Scientist: The target is the 4'-phosphopantetheinyl transferase domain-containing protein from Rhodanobacteraceae, and the binder is a nanobody. Residues are numbered sequentially along each chain as shown.

Target sequence: MLPVGRHGALRFNWSHSGERALVAVARSVQPGIDLEHRARRTRDVQALARRFFAEAEATALARCDDAGRPLHFLRLWTAKEALLKAQGRGLAFGMDRVAVSVGPGAPELLAFEGEALEDWHLKELICDEAWVAALAWRGQPMEVRWRGDFE

Starting nanobody: QVQLVETGGGLVQTGGSLRLSCKASGRTDSILMMGWFRQAPGKERDFVAKILLSLDLTTYADSVKGRFTISRDNASNMVYLLMNNLKPEDTAVYYCAALVYRELPNGGKEMTVYWGQGTQVTVSS

Modelled complex:
């Protein structure tokens, strides 16, 4: 574990799901990363989103067909977790304080309580048949580079 | 309306393991998430782990990833925290928490966090 607070020190965030893990490393910003395995169960994610997510997110989820709805929910969850981890304010139950739009293109941050949206960056790193992953940080735009194999 | 009772705390040597349990009772059908937090002497209460009950999605604090595992048992309304490779800095009172959703008569939403009484975990050198 690297010391925190060193001059020009590297910052880390880590996410593990099943037998896979991702580590985000950055200089000068605190990254947040979340990796999730796609759930095969189609539980009542619409009811959960209506209770737990922003209204716009729940509305978008309701427009999905049955096959696409669980993935859409997981994309929202993963993006929101990455943002909350990067924020780092101990808002472990703070899913209702951040709102994201996901679609065919890049994810978009719609709202983030107490934050200036233009300061935040959000990227969906993985969205395939098994995995969803997202990366977020606050500060200047930065290039994301992969190191190592995800398999 | 929700009561949480933690068990499983105690004294353990560095490198040891403990399993904490949290039993939820009362109006448990309205619980969205459960989680564990800890408070060391002189520090604020810190997040440890949480689980989204309907999908078993888990999140961990960086300091415990790879060492701690949160899990649950639907049949008994139990949530567990398996703590492996314990270190002196893990010494704290561990609290179980539940995030409860309630729809208000006017169509609004209310989210409330219920806390257990806490259980002491002490990791000796």
């Amino acid at each position: 574990m690297l010391p925190v607070g060193r001059h020009g020190a590297l910052r880390f965030n880590w996410s593990h799901s099943g037998e896979r893990a991702l580590v985000a490393v950055a200089r000068s910003v605190q990254p947040g990363i979340d990796l999730e395995h796609r759930a095969r169960r189609t539980r009542d994610v619409q009811a959960l989103a209506r209770r737990f997510f922003a209204e716009a997110e729940a509305t978008a989820l309701a427009r999905c067909d049955d096959a696409g709805r669980p993935l859409h929910f997981l994309r929202l969850w993963t993006a929101k977790e990455a943002l909350l981890k990067a924020q780092g304010r101990g808002l472990a139950f703070g899913m209702d304080r951040v709102a994201v739009s996901v679609g065919p293109g890049a994810p978009e941050l719609l709202a983030f309580e107490g934050e200036a949206l233009e300061d935040w960056h959000l990227k969906e790193l993985i969205c395939d048949e098994a995995w969803v992953a997202a990366l977020a940080w606050r500060g200047q735009p930065m290039e994301v580079r992969w190191r190592g194999d995800f398999e | 309306q929700v009561q949480l009772v933690e068990t499983g705390g105690g004294l353990v040597q560095t490198g040891g393991s403990l399993r904490l349990s949290c039993k939820a009772s009362g109006r448990t059908d309205s619980i969205l998430m459960m989680g564990w937090f800890r408070q060391a002497p002189g520090k604020e209460r810190d997040f440890v782990a949480k689980i989204l009950l309907s999908l078993d999605l888990t999140t961990y604090a960086d300091s415990v990833k790879g060492r701690f595992t949160i899990s649950r048992d639907n049949a008994s309304n139990m949530v567990y925290l398996l703590m492996n490779n314990l270190k002196p800095e893990d010494t704290a009172v561990y609290y179980c928490a539940a995030l409860v959703y309630r729809e208000l008569p006017n169509g609004g939403k209310e989210m409330t966090v219920y806390w257990g009484q806490g259980t002491q975990v002490t990791v000796s050198s």

The structures and the binding effects we discuss are all computed from structure-based predictions; none has been measured.

Scientist: First, L55E/D56E, two neighbouring replacements in the binder's CDR2. Would this variant bind the target less well than the starting design?

Colleague: Yes, less well, by prediction. L55 rests against target V45 and F73, while D56 only brushes target R41. Neither new glutamate is placed confidently. A likely reason is that E55 brings charge to a greasy spot, though the pair can't be separated. The starting design remains the current lead.

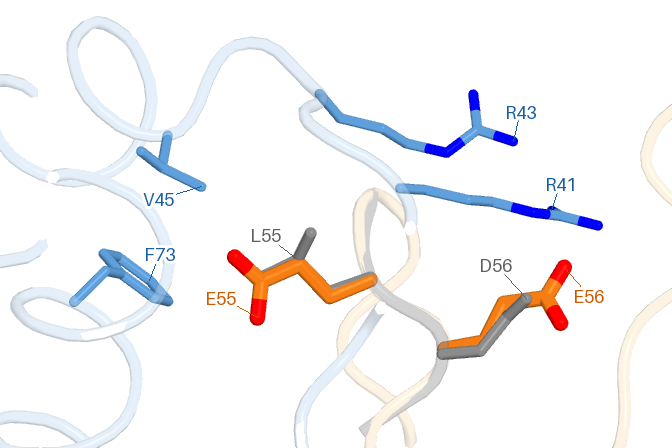
L55E/D56E laid onto the earlier design's pose, with the old side chains gray, the new ones orange and target residues R41, R43, V45 and F73 blue. Only one of the repeated predictions is pictured each time, with dashes for its possible hydrogen bonds; the text goes by what most predictions agree on, which may be fewer bonds.

Scientist: Next is S54V/Y101I, one replacement in CDR2 and one in CDR3. Does binding survive intact?

Colleague: No, it is predicted to weaken. S54 makes only light contact with target L48, and Y101 lies against target R51. Neither replacement gets a dependable position. Isoleucine lacks the aromatic ring that tyrosine offers to an arginine, which may matter, but S54V could equally be at fault. The lead is unchanged.

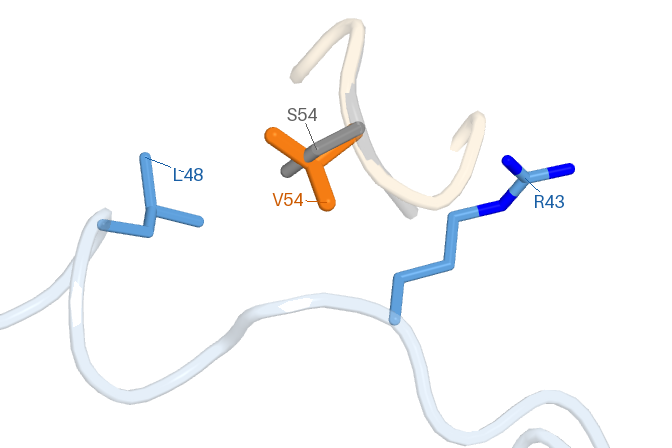
S54V laid onto the earlier design's pose, near target residues R43 and L48.

Scientist: Now K50R/M111H, again pairing CDR2 with CDR3. Is the effect on affinity positive, negative or null?

Colleague: Positive, and large, according to the prediction. R50 keeps everything K50 had: the salt bridge with target E81, and the hydrogen bond to the backbone of target A92 along with packing there. Position 111 changes more. M111 sits on target F52, whereas H111 hydrogen-bonds to target D96 and to the backbone of target R51. The gain probably owes something to a polar side chain meeting an acidic one, but the two replacements arrive together. It also outweighs two lost contacts, M33 with target W77 and L55 with target V45. Both replacements carry forward.

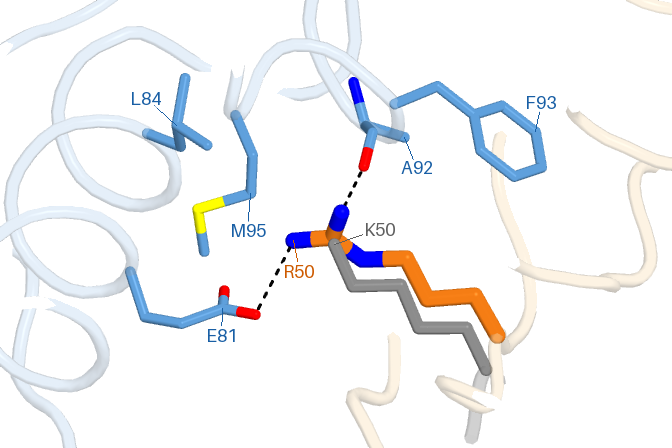
K50R beside target residues E81, L84, A92, F93 and M95.

Scientist: Then R50H/H111W, at the same two positions. Is it a neutral change as far as binding goes?

Colleague: No, it's detrimental, with a large predicted loss. The current lead has R50 paired with target E81 and H111 bonded to target D96, and neither new side chain can be placed with confidence. Histidine is a weaker positive charge than arginine, so it probably answers E81 less well. How much of the loss belongs to W111 is unclear. R50 and H111 stay.

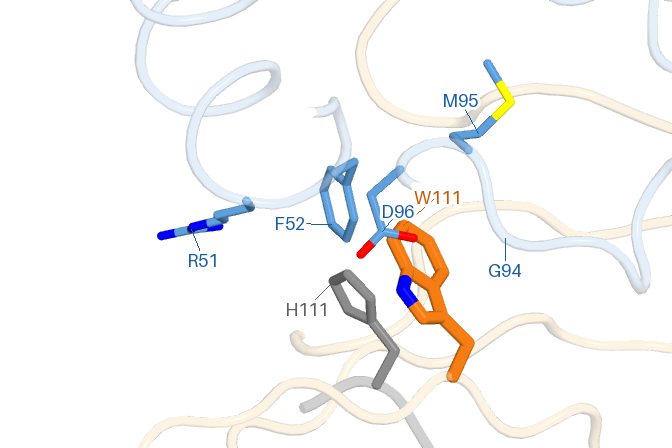
H111W near target residues R51, F52, G94, M95 and D96.

Scientist: Would the L52I/D56N variant, with both replacements in CDR2, bind less well than the current lead?

Colleague: Yes, far less well, the prediction says. L52 packs against target L48, F52 and W77, and D56 just reaches target R40. Both replacements lack a trustworthy pose. Isoleucine is as greasy as leucine, so if position 52 is responsible, side-chain shape is the likelier issue. The contacts don't settle it, and the lead stands.

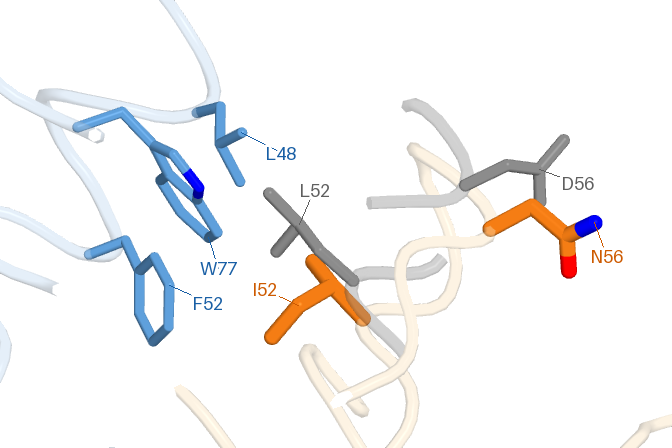
L52I/D56N near target residues L48, F52 and W77.

Scientist: Does binding survive L32I/L55Y intact? That is one replacement in CDR1 and one in CDR2.

Colleague: No, it weakens greatly in the prediction. L32 covers target R51 and F52, while L55 nestles against target T42, L48 and F73. The new side chains have no settled placement. Tyrosine is bulkier and more polar than leucine, which may suit that mostly greasy site poorly, but L32I could contribute too. Neither is kept.

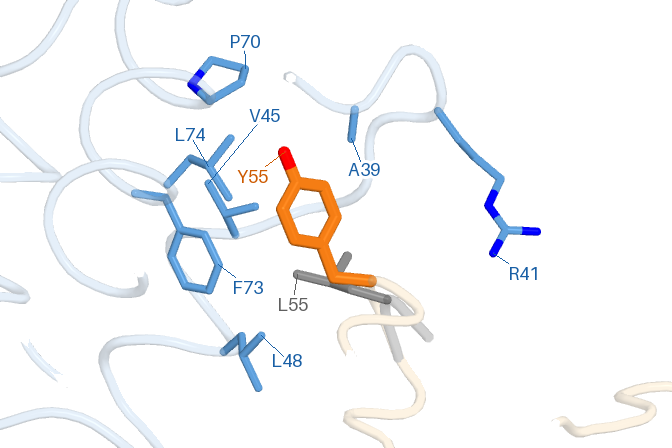
L55Y near target residues A39, R41, V45, L48, P70, F73 and L74.

Scientist: Take M33L/H111M, in CDR1 and CDR3. Is its effect on affinity positive, negative or null?

Colleague: Negative, by a wide predicted margin. M33 packs on target F52 and F93, and H111 holds target D96 and the backbone of R51. Neither replacement is confidently positioned. Methionine can't supply histidine's hydrogen bonds, a plausible part of the loss, with M33L's share unknown. The current lead keeps M33 and H111.

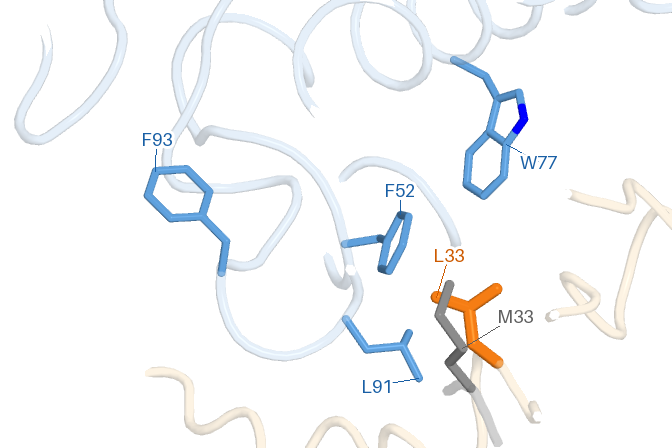
M33L near target residues F52, W77, L91 and F93.

Scientist: A single replacement now: A97L in CDR3. Is it neutral for binding?

Colleague: No, it's detrimental, and the predicted drop is large. A97 is a small side chain lying against target F93, and L97 has no reliable pose there. With nothing else altered, the loss belongs to this replacement. Leucine is also greasy, so its extra size is the likelier problem. A97 stays.

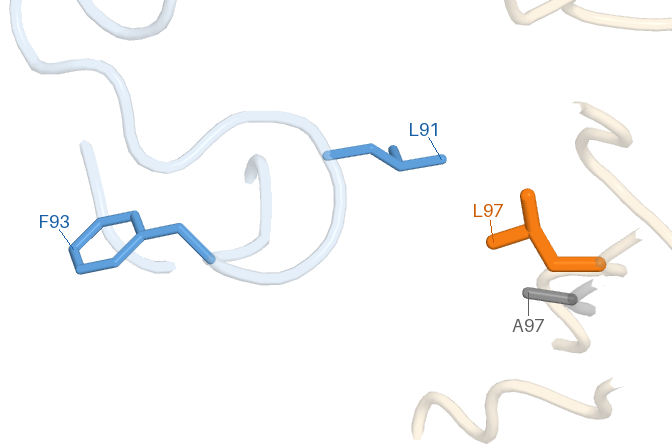
A97L near target residues L91 and F93.

Scientist: Would S54A, alone in CDR2, bind less well than the current lead?

Colleague: No, it is predicted to bind better. The direct contact hardly changes: serine and alanine both just graze target L48. Elsewhere, M33 regains its packing on target W77. Losing a hydroxyl beside a greasy leucine may help, though such a light contact explains little. A54 joins the lead.

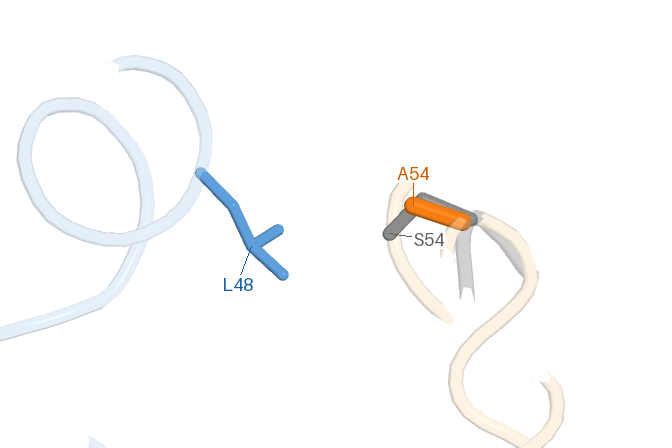
S54A beside target residue L48.

Scientist: Does binding survive M33Y, a lone replacement in CDR1?

Colleague: No, it weakens sharply in the prediction, even though Y33 touches the same target residues as M33: F52, W77 and F93. A54 even packs more firmly on target L48. On the other side, L99 in CDR3 loses its contact with target F52. Tyrosine's bulk may disturb its surroundings, but the contacts alone don't account for so large a loss. M33 is retained.

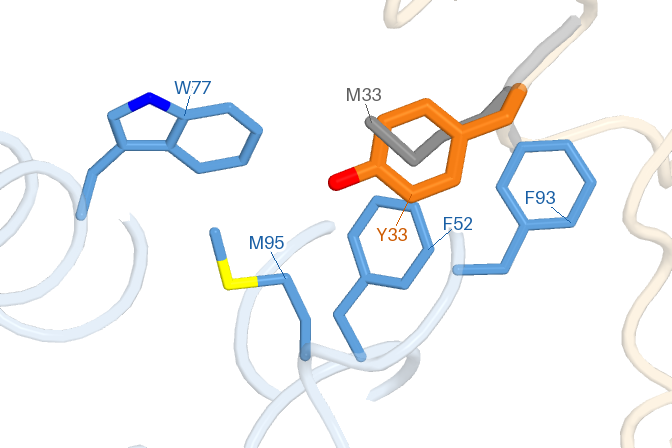
M33Y among target residues F52, W77, F93 and M95.

Scientist: What about D56G/V113P, in CDR2 and CDR3? Is the effect positive, negative or null?

Colleague: Positive, by prediction. D56 has no steady contact in the current lead, and G56 only skims target R40. V113 packs on target F93, and P113 gives that up. On contacts alone this looks like a small loss, so they don't explain the gain, nor do they show which replacement provides it. Both go into the lead.

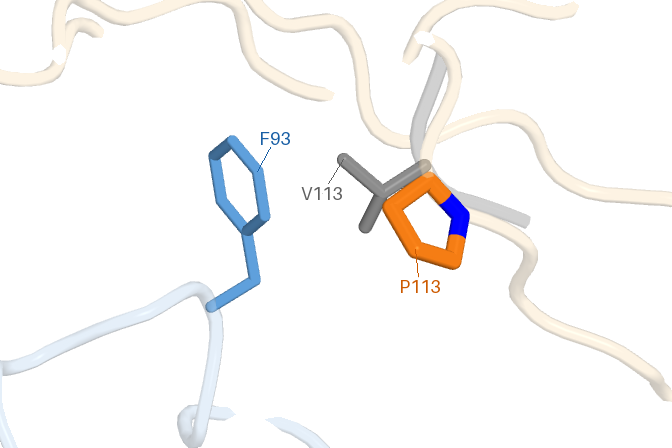
V113P near target residue F93.

Scientist: Is L52M/Y101L, in CDR2 and CDR3, a neutral change?

Colleague: No, it's strongly detrimental in the prediction. L52 reaches target L48, F52, F73 and W77, while M52 keeps only F52 and W77. L101 still packs on target R51, as Y101 does. The backbone of D29 gains a hydrogen bond to R51, and A54 packs on L48, but L99 loses F52. The thinner greasy contact at position 52 is a reasonable suspect, not a proven one. The lead holds.

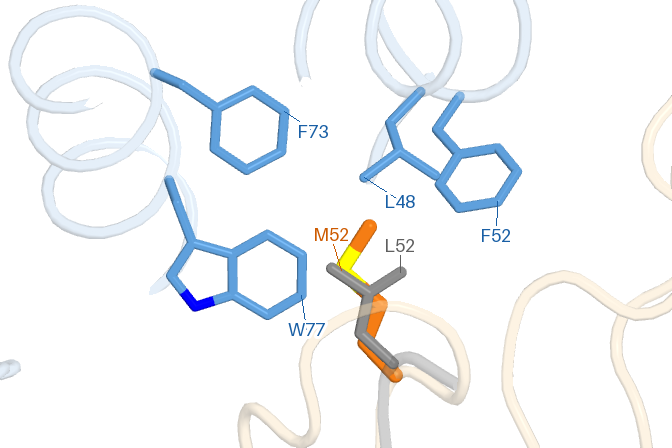
L52M among target residues L48, F52, F73 and W77.

Scientist: Would R50K/H111N, at positions 50 and 111 again, bind less well than the current lead?

Colleague: Yes, less well, by prediction. K50 keeps the salt bridge with target E81 and trades packing on F93 for contacts with A92, including a hydrogen bond to its backbone. N111 still bonds to the backbone of target R51 but loses D96 altogether. That lost polar contact probably hurts, though R50K may add to it. R50 and H111 remain.

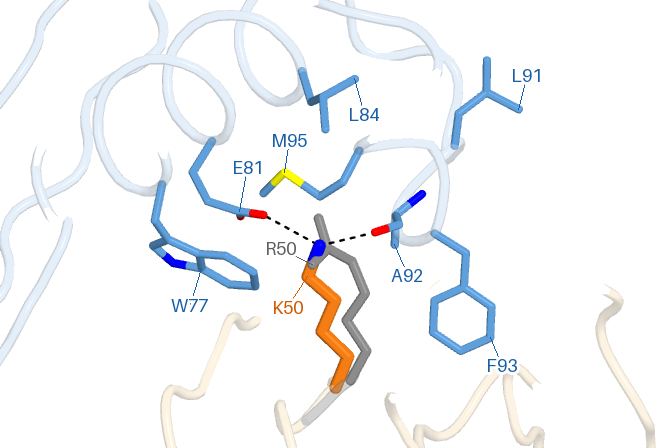
R50K near target residues W77, E81, L84, L91, A92, F93 and M95.

Scientist: Does binding survive T59S/Y101D, in CDR2 and CDR3?

Colleague: No, the predicted loss is large. S59 keeps the hydrogen bond to target E81 but not the packing that T59 adds, plausibly because serine lacks threonine's methyl group. D101 swaps Y101's packing on target R51 for a salt bridge, and that attraction evidently doesn't rescue the pair. Neither replacement is adopted.

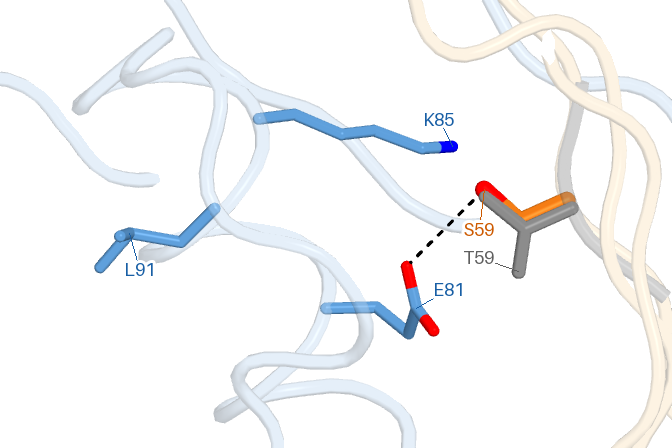
T59S near target residues E81, K85 and L91.

Scientist: And R50V/L55F, both in CDR2: positive, negative or null for affinity?

Colleague: Negative, and heavily so in the prediction. R50 pairs with target E81 and packs on F93, while L55 touches target T42, V45, L48 and F73. Both new side chains lack a confident pose. Valine has no charge to offer E81, a likely contributor, while F55's part can't be isolated. The current lead stands.

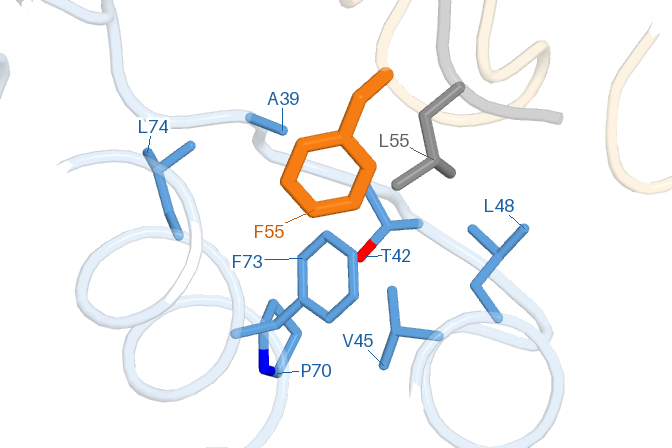
L55F near target residues A39, T42, V45, L48, P70, F73 and L74.

Scientist: So which design is the overall best, and what does it carry?

Colleague: The current lead, with K50R, M111H, S54A, D56G and V113P. It is predicted to bind far better than the starting design.

Best design: QVQLVETGGGLVQTGGSLRLSCKASGRTDSILMMGWFRQAPGKERDFVARILLALGLTTYADSVKGRFTISRDNASNMVYLLMNNLKPEDTAVYYCAALVYRELPNGGKEHTPYWGQGTQVTVSS

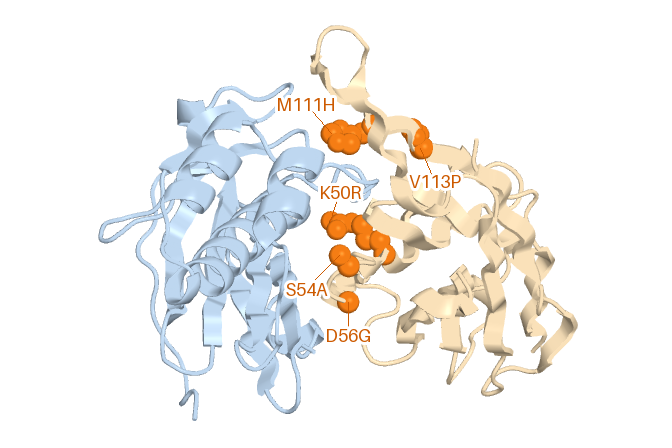
The whole final complex, with the target pale blue, the binder pale orange and the side chains that differ from the start shown as orange spheres.

Scientist: What does this target want from a binder, then?

Colleague: The predictions favor a greasy centre with polar contacts around it. Binder positions 32, 33, 52, 55 and 99 cover target residues such as L48, F52, F73, W77 and F93. Leucine is the best choice seen at 52 and 55; every replacement tried there lost, though always with a partner. Methionine suits 33, where tyrosine alone fails. Position 97 needs to stay small, since leucine alone is costly, and alanine at 54 is a modest gain.

Scientist: And the polar contacts?

Colleague: Position 50 wants a positive charge for target E81; arginine is in the best design, and lysine keeps the salt bridge. Histidine at 111 suits target D96, and tryptophan, methionine and asparagine all appeared in losing pairs. Keep T59 on E81 and Y101 on target R51, with the same doubt about partners. D62, K65 and K109 also make polar contacts with the target, but no replacement tested them.

Scientist: What should a designer avoid?

Colleague: Avoid charge or extra bulk at 55, a larger side chain at 97, and loss of the positive charge at 50. Don't trust contact lists alone, either: M33Y keeps its contacts and is still predicted to fail, while D56G/V113P gives one up and is predicted to gain.